# Editing a minibinder against a mycobacterial monooxygenase

The target is antibiotic biosynthesis monooxygenase from Mycobacterium.

Target sequence: MPVTVILELKIKPDSVSAARDVMGRALQDTRAFDGNLRTDVLVDDADDGHWLIYEIWESVEHDEAYRKFRAGEGRLTELPPLLAAPPVKTRYTTTDI

Starting binder: SPEDERALRRLREELRRIFLRFRELLRANEGDEEARERLKAEAAEEAQRVMKAAMRRLRRRAEAEGRLEEFKELQARAMLMLRRLRRILD

Modelled complex:
Amino acid sequence: MPVTVILELKIKPDSVSAARDVMGRALQDTRAFDGNLRTDVLVDDADDGHWLIYEIWESVEHDEAYRKFRAGEGRLTELPPLLAAPPVKTRYTTTDI
Amino acid sequence: SPEDERALRRLREELRRIFLRFRELLRANEGDEEARERLKAEAAEEAQRVMKAAMRRLRRRAEAEGRLEEFKELQARAMLMLRRLRRILD
């Protein structure tokens, strides 16, 4: 059953251009990863350093495999120095309300 | 396994062919930034399709043989391969 992940990033004001480069490369990997159905970057209209990475995965297992990849071989060492706060990741299930 | 290694070699060859073809297209379009941006996006989309197909086949074999943990290692290797080959467009 597909799941949605939203990753909130707060980027240092002087690092937005660098973050675009780092994430642009990283998300090519994300979109090619087994089970990724969609990945979009949403930018806050009022703050170009406030992003939501909107992801849809085939299952919780696919999401967890991707996170394990990013914890190991796929670690994004260039991203943490660019952030003003720790990322916030939340996983959701779609409902038919 | 020998089958997994052959599959990774075929994937490498296929990705290399894609990026070499797009490198030629980029060279033919120097000075046209809109075309070059479109070509880079097209290369990423083709590589994405090829990667996902290969990973799905490797995963299916690994599941059938009870080796899903090994599939995770194969995917990590394939992702590093993709990163290296993408540099052909640099």
């Amino acid at each position: 059953m597909p799941v949605t992940v939203i990753l909130e990033l707060k980027i240092k004001p002087d690092s937005v251009s660098a973050a675009r480069d780092v994430m642009g490369r990283a998300l090519q990997d994300t979109r090619a990863f087994d089970g990724n159905l969609r990945t979009d970057v949403l930018v806050d209209d009022a703050d170009d350093g406030h992003w939501l990475i909107y992801e849809i995965w085939e299952s919780v297992e696919h999401d967890e495999a991707y996170r394990k990849f990013r914890a190991g071989e796929g670690r994004l060492t260039e991203l943490p120095p660019l952030l003003a706060a720790p990322p916030v990741k939340t996983r959701y299930t779609t409902t038919d309300i | 396994s020998p089958e997994d290694e052959r599959a990774l070699r075929r994937l490498r060859e296929e990705l290399r062919r894609i990026f070499l073809r797009f490198r030629e297209l980029l060279r033919a379009n120097e000075g046209d930034e809109e075309a070059r941006e479109r070509l880079k996006a097209e290369a990423a989309e083709e590589a994405q399709r090829v990667m996902k197909a290969a990973m799905r086949r490797l995963r299916r074999r690994a599941e059938a043989e009870g080796r899903l943990e090994e599939f995770k290692e194969l995917q990590a290797r394939a992702m590093l391969m993709l990163r290296r080959l993408r540099r052909i467009l640099d």

Every structure and every change in binding described here is computed, not measured.

## 1. p.Gln48Met

Gln48, in the binder's second helix, rests against target Arg31. With p.Gln48Met, the mutant is predicted to be a much poorer binder than the starting design. It cannot be placed reliably on the target, so its contacts are unknown. Methionine has similar reach but no amide, and a polar tip may suit the arginine's surroundings better.

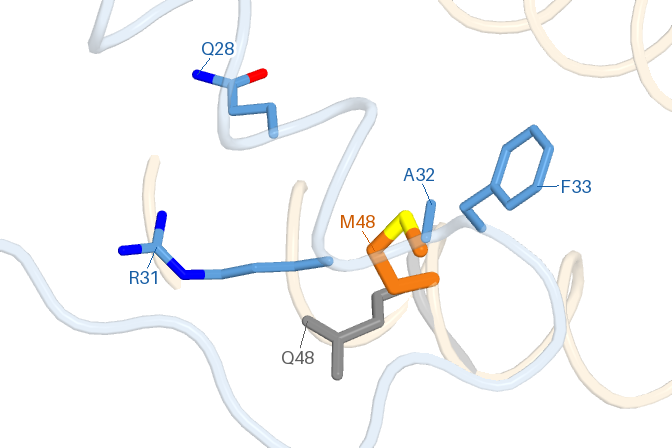
The p.Gln48Met edit, overlaid on the earlier pose near target Arg31 and Ala32, with the old side chain gray, the new one orange and target residues blue. Each close-up shows one of several predicted models, with close polar atoms joined by dashes; a bond that most other predictions lack is treated as absent in the text.

## 2. p.Arg59Leu + p.Arg86Ser

Binder Arg59, in helix 2, forms a salt bridge with target Asp34 and both touches and hydrogen-bonds to target His62. Binder Arg86, in helix 3, does likewise with target Asp29 and Gln28, respectively. Once both edits are made, the predicted interaction is severely undermined. No dependable arrangement emerges. Each edit removes the positive partner of a target aspartate, a plausible cost, but this mutant cannot apportion the loss.

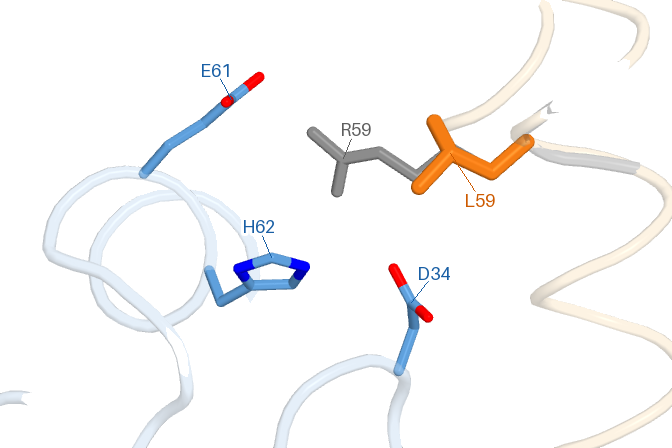
The p.Arg59Leu edit, superimposed on the earlier pose beside target Asp34 and His62.

## 3. p.Arg59Ala

Here only binder Arg59, the partner of target Asp34 and His62, changes. Taken alone, p.Arg59Ala is expected to bind far less tightly than the best design so far. Its position on the target is uncertain. Losing this arginine is enough to do the damage, probably because a methyl group supplies none of its charge, reach or hydrogen bonding.

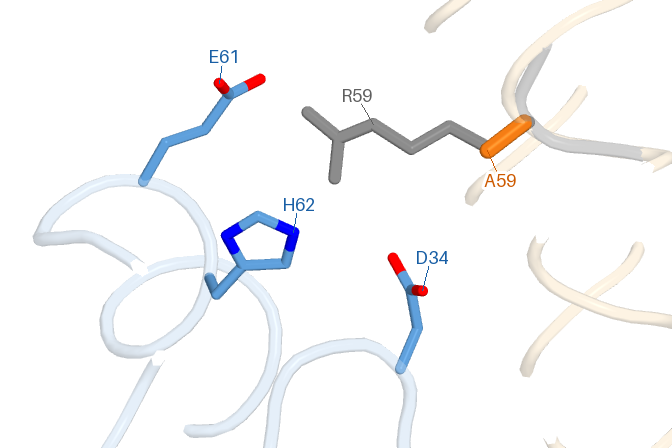
The p.Arg59Ala edit, set on the earlier pose near target Asp34 and His62.

## 4. p.Gln75Trp

Binder Gln75, in helix 3, lies against target loop residues Phe33 and Asp34 and hydrogen-bonds to the Asp34 backbone. With p.Gln75Trp, predicted binding weakens sharply. The model finds no convincing complex. A large, rigid indole probably cannot fit against this loop while reproducing the amide's hydrogen bond.

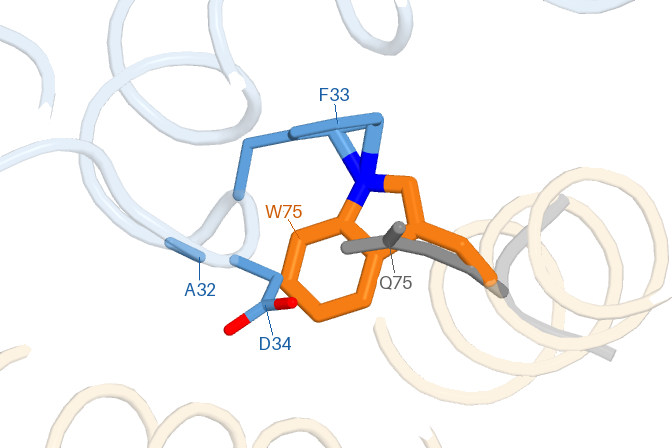
The p.Gln75Trp edit beside target Ala32, Phe33 and Asp34.

## 5. p.Arg61Lys + p.Arg87Glu

Neither binder Arg61, in helix 2, nor Arg87, in helix 3, makes lasting contact with the target. As far as predicted binding goes, the pair of edits is beneficial, and both are carried forward. The new residues also stay clear of the target, but binder Leu80 now touches target Glu73. Reducing the binder's positive charge may help settle its helices, though the contacts give no direct explanation and neither edit can be credited alone.

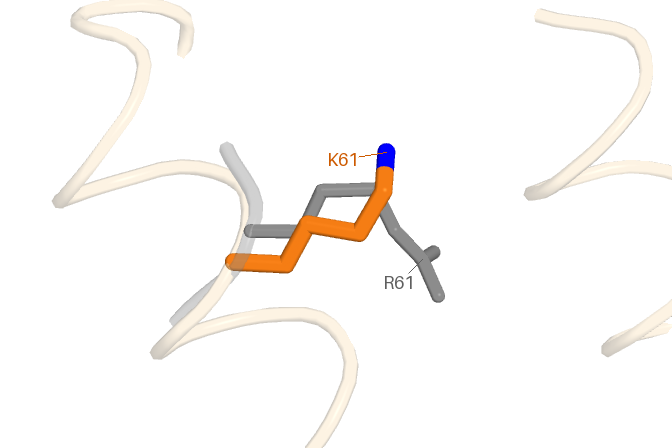
The p.Arg61Lys edit, with no target residue near enough to draw.

## 6. p.Leu20Glu

Leu20 sits in the binder's first helix, without steady target contact. The p.Leu20Glu mutant is predicted to be on par with the best design so far, and the edit is not kept. Glutamate does not engage the target either, which probably explains why so different a side chain matters so little.

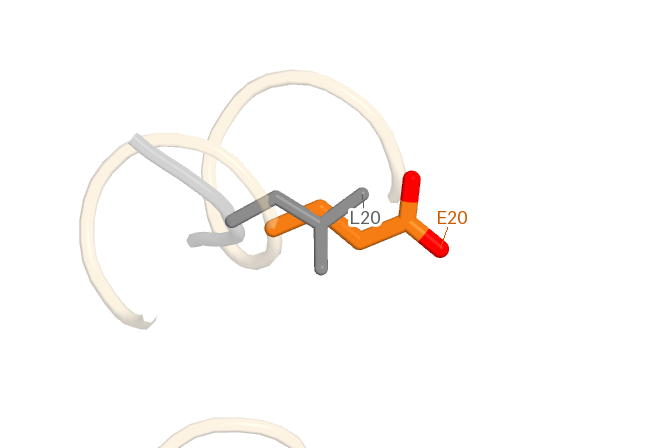
The p.Leu20Glu edit, with no target residue within drawing range.

## 7. p.Leu82Tyr

Binder Leu82, in helix 3, only grazes target Asp29 and Ala32. Once p.Leu82Tyr is made, the modelled interaction is strengthened, and the edit joins the best design so far. Tyrosine settles against target Ala32, while binder Arg86 loses its hydrogen bond to target Gln28. Alanine's small side chain leaves room for a ring, and covering it seems to outweigh the lost bond.

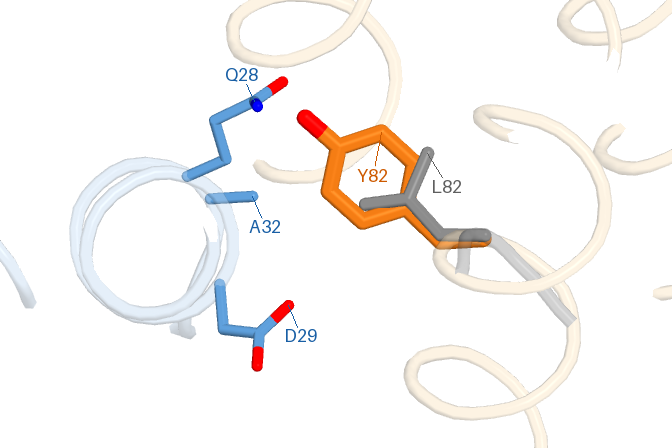
The p.Leu82Tyr edit near target Gln28, Asp29 and Ala32.

## 8. p.Leu80Tyr + p.Arg83Lys

In binder helix 3, Leu80 touches target Glu73. Binder Arg83 lies against target Asp29 and forms a salt bridge with it, though it also comes near the like charge of target Arg70. This double mutant is predicted to bind less tightly than the best design so far.

Tyr80 makes no stable contact, Lys83 touches target Asp29 without the salt bridge, and binder Ala76 leaves target Phe69. The close approach to target Arg70 disappears, but that apparently does not compensate. Either edit, or both, could be responsible.

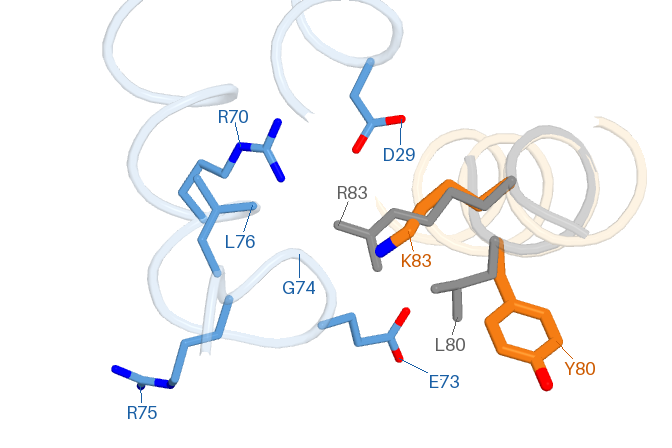
The p.Leu80Tyr + p.Arg83Lys edits near target Asp29, Arg70 and Glu73.

## 9. p.Gln48Glu + p.Gln75Tyr

Binder Gln48 now meets target Arg31 and Ala32, while binder Gln75 touches target Phe33 and bonds to the Asp34 backbone. With these edits, binding is expected to weaken greatly. The mutant has no trustworthy placement. Tyrosine may crowd the loop, as suspected for tryptophan. Glutamate might seem a natural partner for target Arg31, but its own effect cannot be separated here.

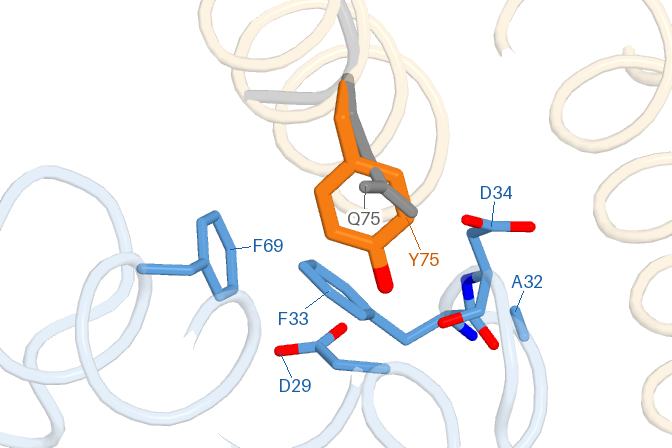
The p.Gln75Tyr edit, overlaid on the earlier pose near target Phe33 and Asp34.

## 10. p.Arg59Gln

Binder Arg59 still pairs with target Asp34 and bonds to target His62. For predicted binding, p.Arg59Gln is strongly detrimental. The complex is too uncertain to read contacts from. Glutamine can donate hydrogen bonds but is shorter and uncharged. Together with the alanine result, this suggests that the position needs arginine's charge, its length, or both.

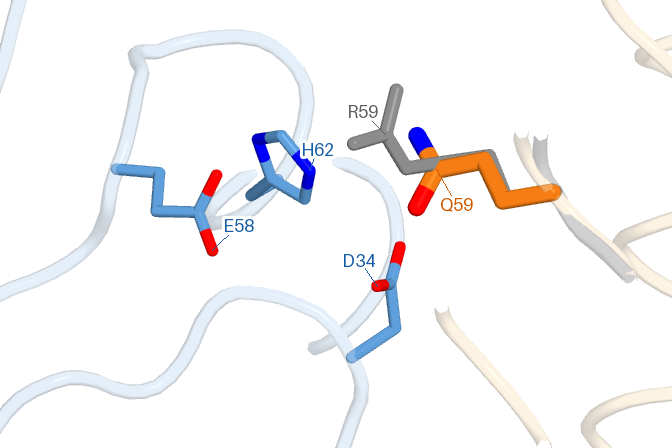
The p.Arg59Gln edit, placed on the earlier pose near target Asp34, Glu58 and His62.

## 11. p.Gln75Leu

This edit replaces the binder amide that touches target Phe33 and bonds to the Asp34 backbone. With p.Gln75Leu, the mutant is expected to be a poorer binder than the best design so far. Leucine nestles against both target residues but cannot make the hydrogen bond. Binder Arg59 also loses its bond to target His62, and binder Ala76 its contact with target Phe69. Filling the space is apparently not enough, and the backbone bond may help align the neighboring contacts.

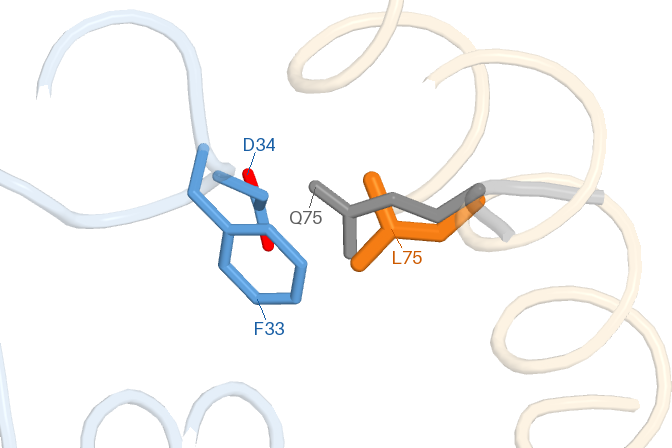
The p.Gln75Leu edit beside target Phe33 and Asp34.

## 12. p.Gln75Ala + p.Ala76Gln

Binder Gln75 engages the target's Phe33–Asp34 loop, and its neighbor Ala76 sits against target Phe69 and Glu73. Once the two side chains are swapped, the computed interaction is undermined. Ala75 no longer holds on to the target, Gln76 touches only Glu73, and binder Arg59 again loses its bond to target His62. An amide moved one residue along a helix points elsewhere, so it probably cannot do the same job. The separate cost of each edit is unknown.

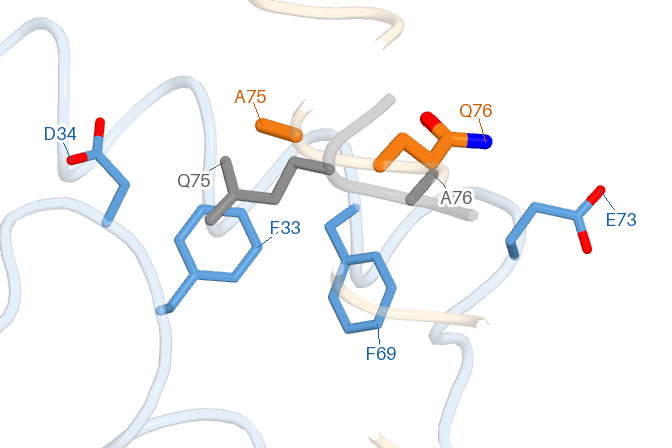
The p.Gln75Ala + p.Ala76Gln edits near target Phe33, Asp34, Phe69 and Glu73.

## 13. p.Met79Lys

Binder Met79, in helix 3, fits against target Asp29, Phe33 and Phe69. By itself, p.Met79Lys is predicted to bind much less tightly than the best design so far. No reliable docked structure results. Although target Asp29 offers an opposite charge, burying a lysine against the phenylalanine rings probably costs more than that pairing could repay.

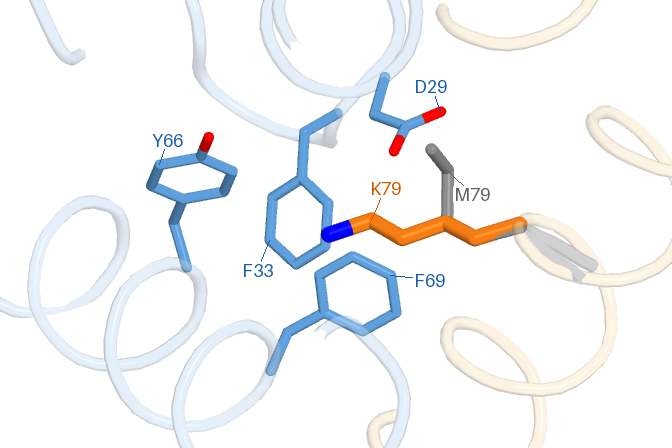
The p.Met79Lys edit, superimposed on the earlier pose among target Asp29, Phe33, Tyr66 and Phe69.

## 14. p.Met79Leu

The same binder methionine, lying against target Asp29, Phe33 and Phe69, now becomes another hydrophobic residue. With p.Met79Leu, modelled binding weakens, though less than with lysine. Leucine keeps those partners, but binder Ala76 parts from target Phe69 and Glu73. Shape seems to matter too: branched leucine may hold the helix slightly away where flexible methionine lets it close in.

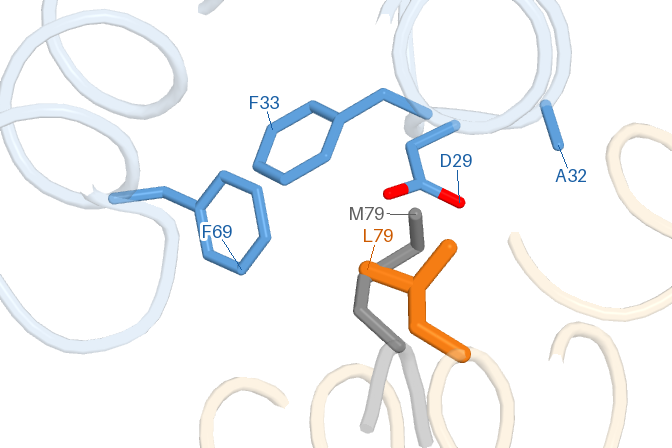
The p.Met79Leu edit near target Asp29, Phe33 and Phe69.

## 15. p.Met79Asn

A shorter, polar side chain takes the place of binder Met79 beside target Asp29, Phe33 and Phe69. In terms of expected binding, p.Met79Asn is highly detrimental. The prediction does not settle on a credible complex. Asparagine would likely leave the rings poorly covered, consistent with lysine and leucine in suggesting that this site wants a long, nonpolar chain.

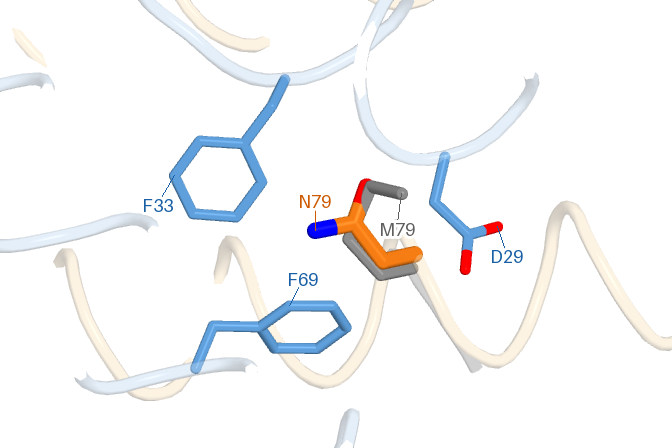
The p.Met79Asn edit, set on the earlier pose near target Asp29, Phe33 and Phe69.

## 16. p.Gln48Phe

Binder Gln48 lies against target Arg31 and Ala32. The p.Gln48Phe mutant is modelled as a far poorer binder than the best design so far. Phenylalanine keeps those contacts and also reaches target Gln28, so the contacts alone do not explain the loss. As with methionine, a nonpolar side chain may be ill suited to this largely polar stretch.

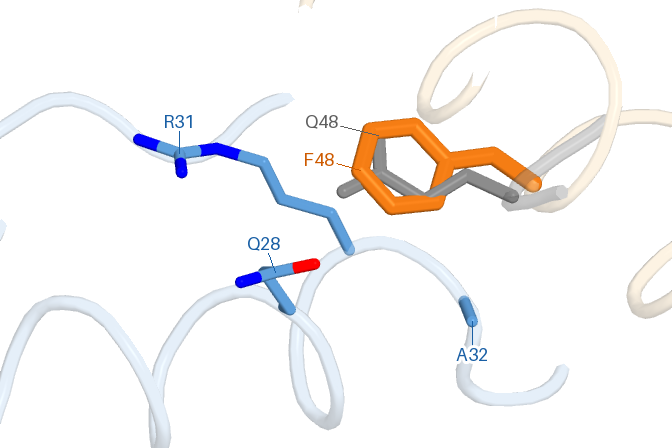
The p.Gln48Phe edit beside target Gln28, Arg31 and Ala32.

## 17. p.Lys72Tyr

Binder Lys72, in helix 3, sits close to another positive charge, target Lys68. Once p.Lys72Tyr is made, the predicted interaction is strengthened, and the edit is carried forward. The like-charge pairing is gone, and tyrosine rests on target Ala65. Relief of repulsion and the new nonpolar contact probably both contribute, though this mutant cannot separate them.

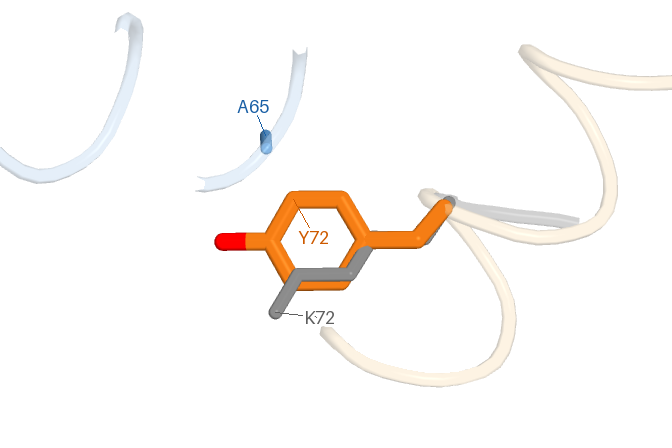
The p.Lys72Tyr edit beside target Ala65.

## 18. p.Lys52Glu

Binder Lys52, in helix 2, lies across target Ala32 and hydrogen-bonds to the backbone of target Asn36. Taken alone, p.Lys52Glu is expected to bind far less tightly than the best design so far. Where it would sit is unclear. Lysine presumably donates its bond to a backbone carbonyl, which the shorter, negatively charged glutamate cannot do.

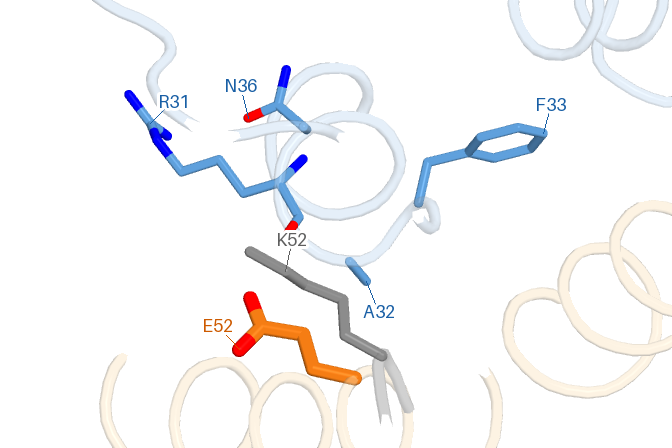
The p.Lys52Glu edit near target Arg31, Ala32, Phe33 and Asn36.

## What the target wants

The best design overall is mutant 17, which carries p.Arg61Lys + p.Lys72Tyr + p.Leu82Tyr + p.Arg87Glu. It is predicted to bind far better than the starting design, and its interface is modelled with confidence.

Final binder: SPEDERALRRLREELRRIFLRFRELLRANEGDEEARERLKAEAAEEAQRVMKAAMRRLRRKAEAEGRLEEFYELQARAMLMYRRLREILD

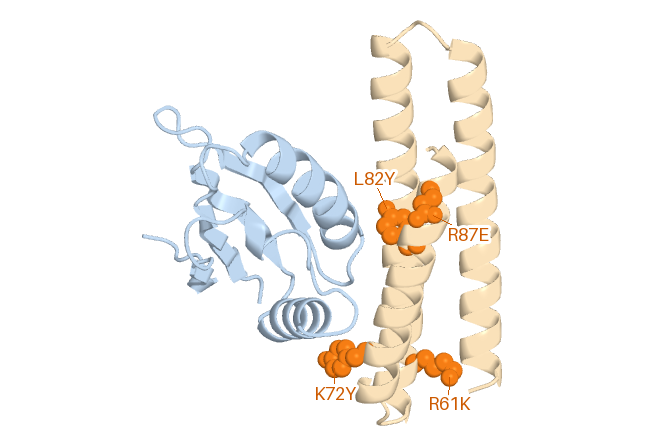
The whole final complex, with the target pale blue, the binder pale orange and side chains that differ from the start as orange spheres.

The predictions favor a binder whose second and third helices grip the target around Asp29 to Asn36 and the nearby Phe69. Binder position 79 needs a long, flexible, nonpolar side chain, with methionine the best tried against target Phe33 and Phe69. Around it, the models prefer Arg59 for target Asp34, Gln75 and Lys52 for the target's loop backbone, and Gln48 beside target Arg31. Binder Arg83 and Arg86 pair with target Asp29, and binder Ala76 and Leu80 meet target Glu73. These seem worth keeping, although each was changed only alongside another edit.

The predicted gains come from tyrosines at binder positions 72 and 82, covering target Ala65 and Ala32, and from the joint edit at binder positions 61 and 87, outside the contact surface. On the binder, the predictions argue against charged or polar residues at 79, nonpolar ones at 48, aromatic or aliphatic replacements at 75, an acid at 52, a short, uncharged side chain at 59, and a positive charge at 72 crowding target Lys68.